# Side-chain swaps in a nanobody against a Rap1a immunity protein

The nanobody covered a mostly helical surface on a Rap1a immunity protein domain-containing protein from Acetobacteraceae, where stretches distant in sequence came together. All structures and outcomes here were computed by a predictive model rather than measured, and real binding may differ.

Target sequence: MKIARLLALGCVLAAGLPATHASAQRVSRMTGEQLGTLCTKPAGTGICDSYISGVADAGALDHLFVRNAEKDAKDVAAFCITPETPTADMRTKVVGWMKAHREGLSRPAGEVVFTALHESYPCGGGK

Starting nanobody: QVQLQESGGGLVQPGGSLRLSCAASGFTFSDNWMYWVRQAPEKGLEWVSVIDLDSSTKYYADSVKGRFTVSRDNAKNTLYLQMNSLKPEDAAQYYCAKDDDDGGIFGYDVRGQGTQVTVSS

In silico complex, binder last:
Amino acid sequence: MKIARLLALGCVLAAGLPATHASAQRVSRMTGEQLGTLCTKPAGTGICDSYISGVADAGALDHLFVRNAEKDAKDVAAFCITPETPTADMRTKVVGWMKAHREGLSRPAGEVVFTALHESYPCGGGK
Amino acid sequence: QVQLQESGGGLVQPGGSLRLSCAASGFTFSDNWMYWVRQAPEKGLEWVSVIDLDSSTKYYADSVKGRFTVSRDNAKNTLYLQMNSLKPEDAAQYYCAKDDDDGGIFGYDVRGQGTQVTVSS
């Protein structure tokens, strides 16, 4: 095998090729700034709450699936939100986090919300 | 016309305390998240604190966490910053600000003249 051909083929196919390029990118991704703007307006509250709740649900379900389906009892949830937590409380925490971390709001909204929930609802930490 | 008037700055020794006030008019104070920001000489604006409409949520910059407390009195349209255990690094012009009405999550418009906090032995 010639090194030049191996490099051309091997790197492209095996070296994760920019197969890191194979990472799917969501179409129509909203930024944290765009979501935050919706969250601060009465007309945007429904969209804001739905988005935040979706991220919260996905995080809880991901943890449940990892723990139960993969038998990983040591998995730790990314955030711990009780069933009694009002949606408005989550919105207030997320909006407050955004206002406190303005420089990070160019990131995708899902990343921003996830991080805000992680910091606002710690697991096993002293409240 | 939105007006924010800061007061309560002054000269204090390291370890000392000051309480800043911000009198607000020209907008519905209780409908706005309010901010404290500061600017030291030859530096940009630094965010210090933010407070929710009913004080249920407060955030602080890491550099002031545990030493500063933000509060508000919606009946008096007044924002406060209690600054304890002041350090030389806290010396700056302090401003209160509100959200822009143009629909951003961002932005703290500096509205008042500010009040000077000087920390020196």

Residues are numbered sequentially along each chain, without an antibody numbering scheme. Each variant was made from, and compared with, the best design at that point, called the parent sequence.

## 1. Y59I

In the binder's CDR2, Y59 lay against target G96, W97 and A100 and hydrogen-bonded to S120 and the K93 backbone. With isoleucine there, the variant ranked far worse. It could not be placed reliably on the target, perhaps because isoleucine offers neither the broad ring nor the hydroxyl of tyrosine.

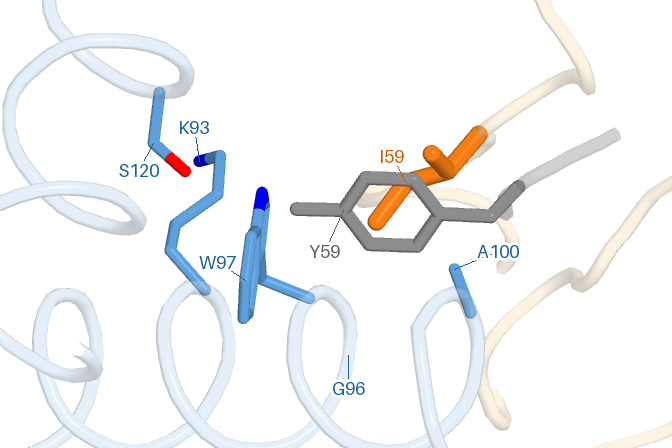
Y59I, with the old side chain in gray, the new one in orange, and target K93, G96, W97, A100 and S120 in blue. Each close-up shows one of several predicted models, with close polar atoms joined by dashes; the description keeps to bonds found in a majority of the models.

## 2. I105V

This swap shortened I105 of CDR3, which touched target E33, G36, M98 and K99. The ranking was essentially unchanged. Valine traded E33 for target L105, while binder T57 gained a hydrogen bond to target K93, so gains may have offset the loss in this background.

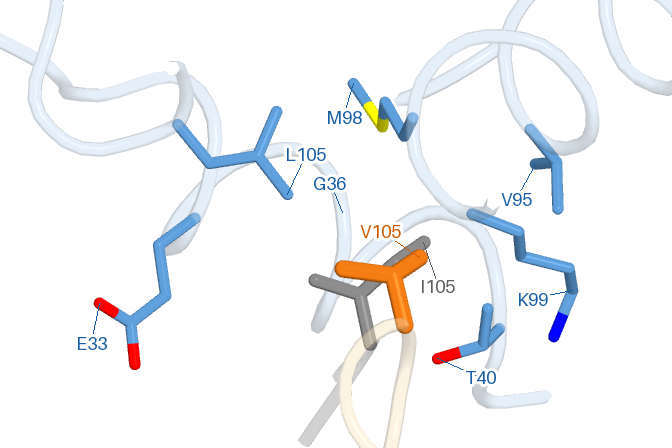
I105V among target E33, G36, M98, K99 and L105.

## 3. T57K

Lysine replaced T57, a CDR2 residue that only grazed target T92 and K93. The result was a far poorer predicted binder, with no dependable model of the complex. A long, positive side chain may have been crowded here or repelled by target K93.

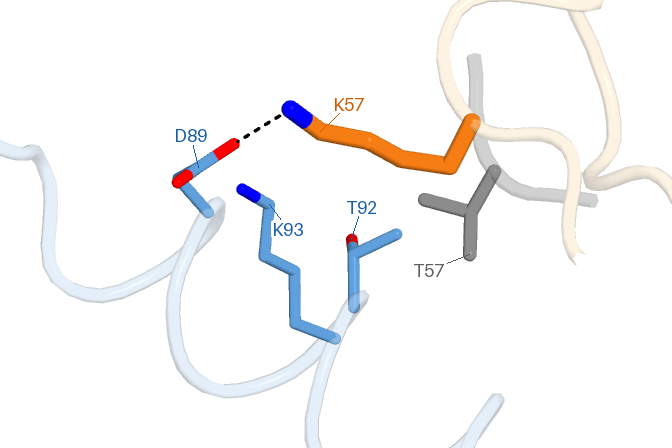
T57K near target D89, T92 and K93.

## 4. Y108F

Y108 in CDR3 rested on target R102, and phenylalanine removed its hydroxyl. The variant ranked about level with the parent sequence. The ring still met R102, suggesting that the hydroxyl contributed little.

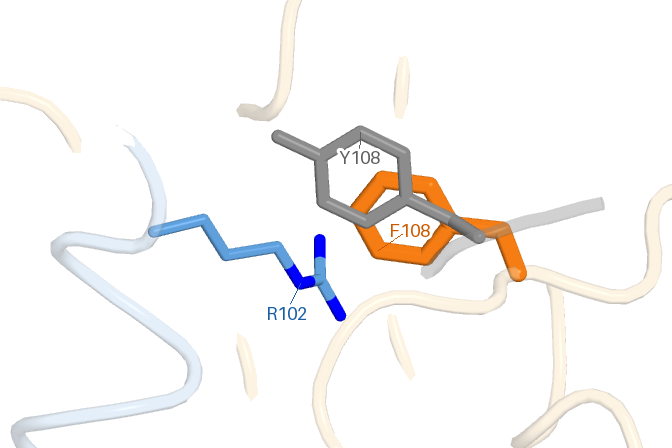
Y108F beside target R102.

## 5. G103K

G103 of CDR3, which had no consistent contact with the target, became lysine. The ranking hardly moved. Lysine found no lasting partner either, which probably explains the tolerance, although binder I105 lost touch with target E33.

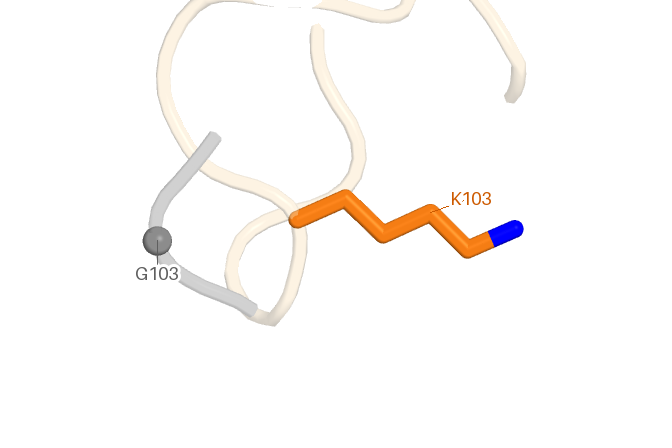
G103K, with the old binder overlaid on the new pose and no target residue near enough to draw.

## 6. Y108W

Tryptophan enlarged the ring that binder Y108 presented to target R102. This variant ranked better and became the parent sequence.

W108 kept the R102 contact while other positions adjusted. Binder T57 hydrogen-bonded to target K93, and the binder G103 backbone to target K99. Binder I105 exchanged target E33 and K99 for T40, and binder F106 left target L105. The wider indole may have suited arginine's flat, charged group, though the surrounding changes could also have contributed.

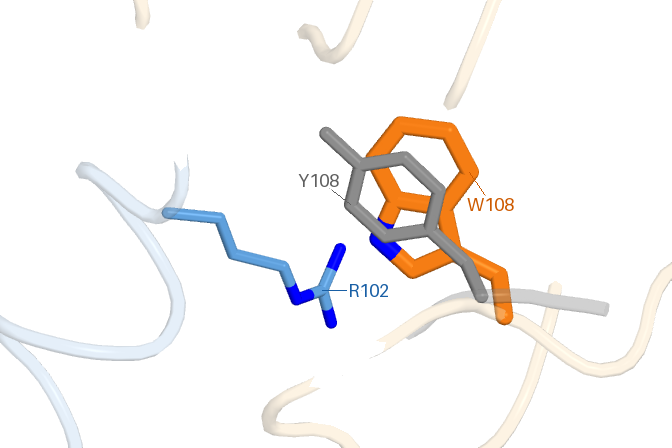
Y108W beside target R102.

## 7. I105V

In the W108 background, binder I105 touched target G36, T40 and M98, and its backbone hydrogen-bonded to R102. Swapping it for valine gave a poorer predicted binder. Of those partners only G36 remained, and the bond from binder G103 to target K99 disappeared, although binder F106 regained target L105. Since the same swap had been neutral earlier, the cost of a shorter side chain apparently depended on how the loop sat.

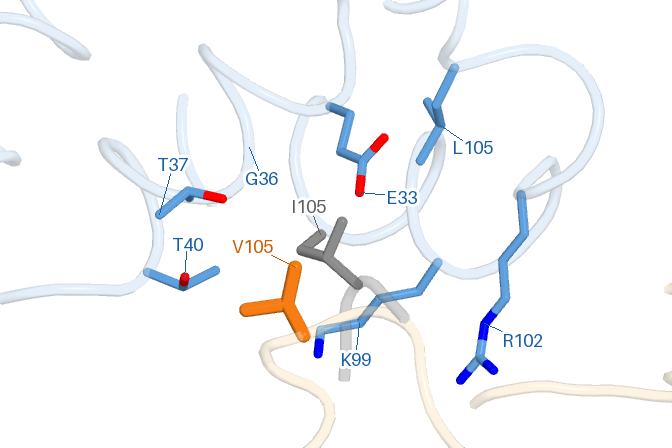
I105V near target G36, T40, K99, R102 and L105.

## 8. F106I

Isoleucine replaced F106 of CDR3, whose ring leaned on target E33. The variant ranked better, and the swap was carried forward with W108.

I106 touched both E33 and R102 of the target and made a backbone hydrogen bond to R102. Neighboring I105 recovered target E33 and K99 and formed a backbone hydrogen bond to T37, while the bonds from binder T57 and G103 were lost. A more compact side chain may have let the loop settle closer to the helices.

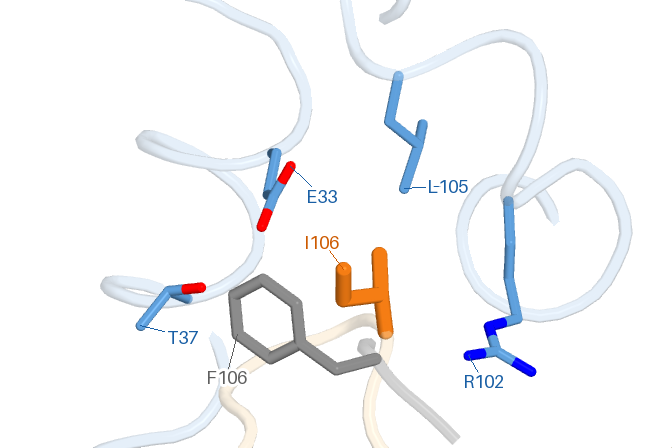
F106I among target E33, T37, R102 and L105.

## 9. G104T and W108E

Two CDR3 swaps came together: threonine for G104, which brushed target T37, and glutamate for W108, which lay on target R102. The pair ranked far worse, and no reliable binding arrangement emerged, even though glutamate could in principle pair with arginine. Losing the aromatic surface, restricting a flexible glycine position, or both could have been responsible.

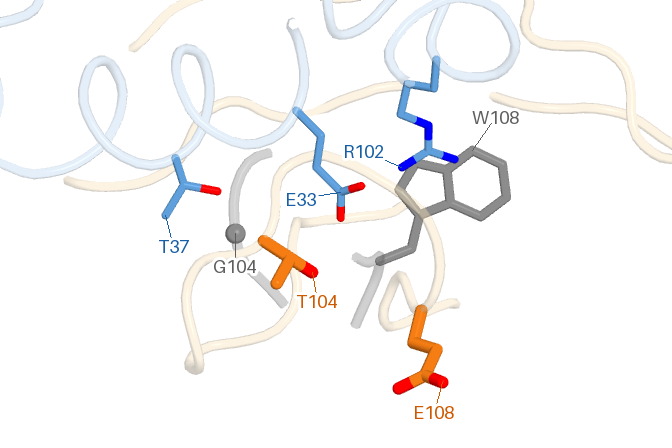
G104T and W108E with target E33, T37 and R102.

## 10. D52N and T57V

In CDR2, asparagine replaced D52, which skimmed target T92, and valine replaced T57, which skimmed T92 and K93. Together they made a better predicted binder, and both entered the parent sequence.

V57 packed against target K93, N52 stayed at the fringe of T92, and binder Y59 reached target H101. Valine may have suited the hydrocarbon stem of the lysine, but neither swap was tested alone, so the credit could not be assigned.

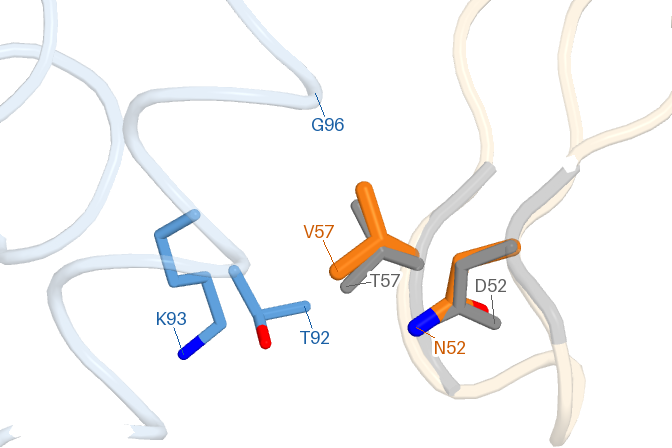
D52N and T57V near target T92, K93 and G96.

## 11. I105F

By now binder I105 sat among target E33, G36, T40, M98, K99 and L105, with a backbone hydrogen bond to T37. Phenylalanine in its place ranked worse. The ring reached target V95 but lost E33, the backbone bond moved to R102, and binder V57 came away from target K93. The extra bulk may have shifted the nanobody's seating.

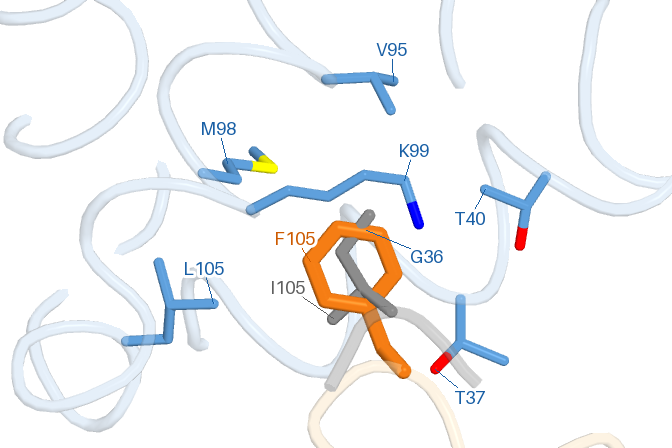
I105F among target G36, T37, T40, V95, M98, K99 and L105.

## 12. Y35W and N52D

Tryptophan replaced Y35 of CDR1, which both touched and hydrogen-bonded to target K99, while binder N52, at the edge of target T92, reverted to aspartate. The variant ranked much like the parent sequence and was not kept.

W35 touched K99 without the hydrogen bond, but the binder I105 backbone gained one to that lysine. Binder D52 and V57 met target T92, and binder Y59 left target H101. These changes may have balanced out.

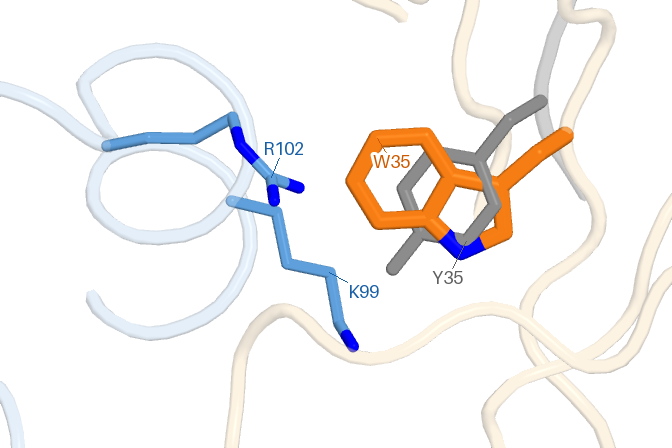
Y35W beside target K99 and R102.

## 13. G104H

Binder G104, in faint contact with target T37 and T40, became histidine. Predicted binding was about the same. H104 only grazed T37, while target T40 gained a hydrogen bond from the binder G103 backbone and lost its contact with binder I105. Glycine therefore seemed dispensable here, hinting that the loss of glycine alone did not explain variant 9.

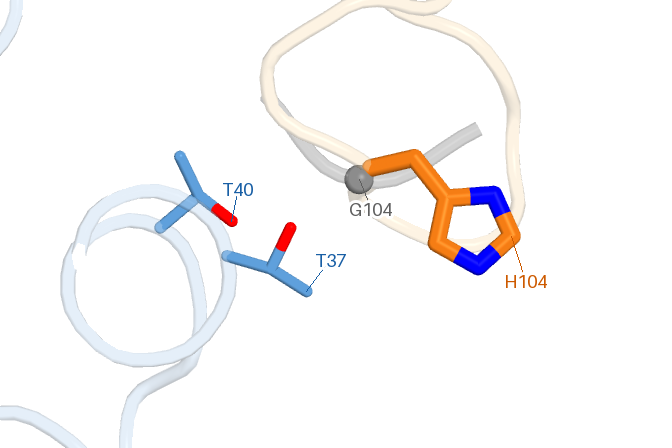
G104H near target T37 and T40.

## 14. D99S

Serine replaced D99 of CDR3, which formed a salt bridge with target K99. This variant ranked worse. S99 scarcely reached the lysine, and the missing charge pair was the likely cause.

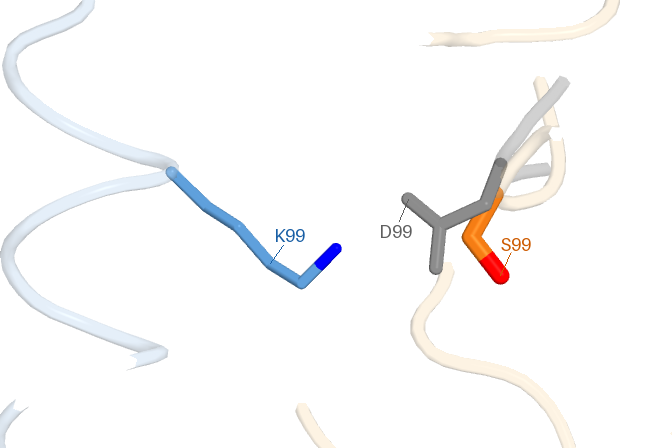
D99S beside target K99.

## 15. I106L

Binder I106, which touched target E33 and R102 and bonded to R102 through its backbone, was swapped for its isomer leucine. No appreciable change in rank followed. L106 preserved those interactions and added target L105, suggesting that either branching pattern fitted.

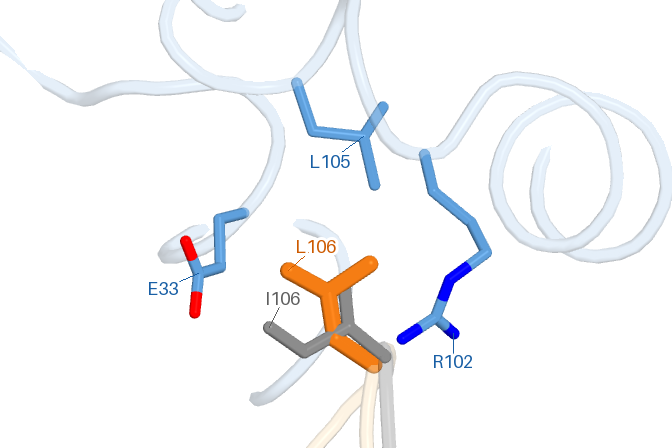
I106L among target E33, R102 and L105.

## The resulting design and the target's preferences

Variant 10 was the best overall. It carried D52N, T57V, F106I and Y108W, ranked far better than the starting nanobody, and had a confidently predicted interface.

Final nanobody: QVQLQESGGGLVQPGGSLRLSCAASGFTFSDNWMYWVRQAPEKGLEWVSVINLDSSVKYYADSVKGRFTVSRDNAKNTLYLQMNSLKPEDAAQYYCAKDDDDGGIIGWDVRGQGTQVTVSS

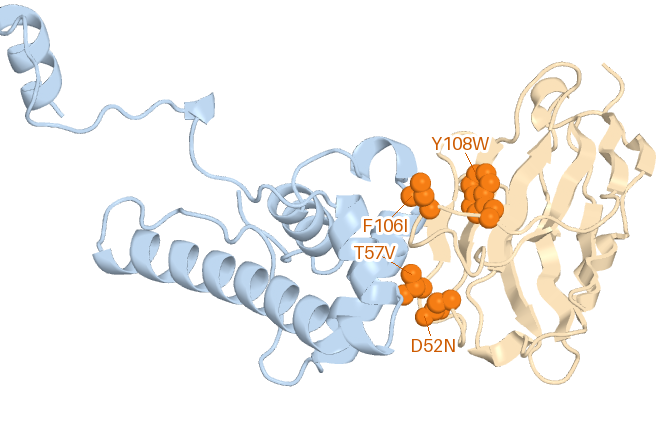
The whole final complex, with the target in pale blue, the binder in pale orange and side chains that differ from the start as orange spheres.

The predictions favored a binder that surrounded target K99, with an acidic residue at binder position 99 and packing from W33, Y35 and V50. Binder W47 and Y59 covered the helix around target A100, and tyrosine was strongly preferred to isoleucine at 59. Its ring may have mattered most, since its initial hydrogen bonds were absent from the final model. W33, W47 and V50 were never varied.

In CDR3, the favored side chains were isoleucine at 105, isoleucine or leucine at 106, and an aromatic ring, preferably tryptophan, at 108 against target R102. In CDR2, N52 and V57 were favored as a pair. Lysine at binder position 103 and histidine at 104 were tolerated without benefit. The predictions argued against lysine at binder position 57, removing the charge of D99, shrinking or enlarging I105 once W108 was present, and combining T104 with E108.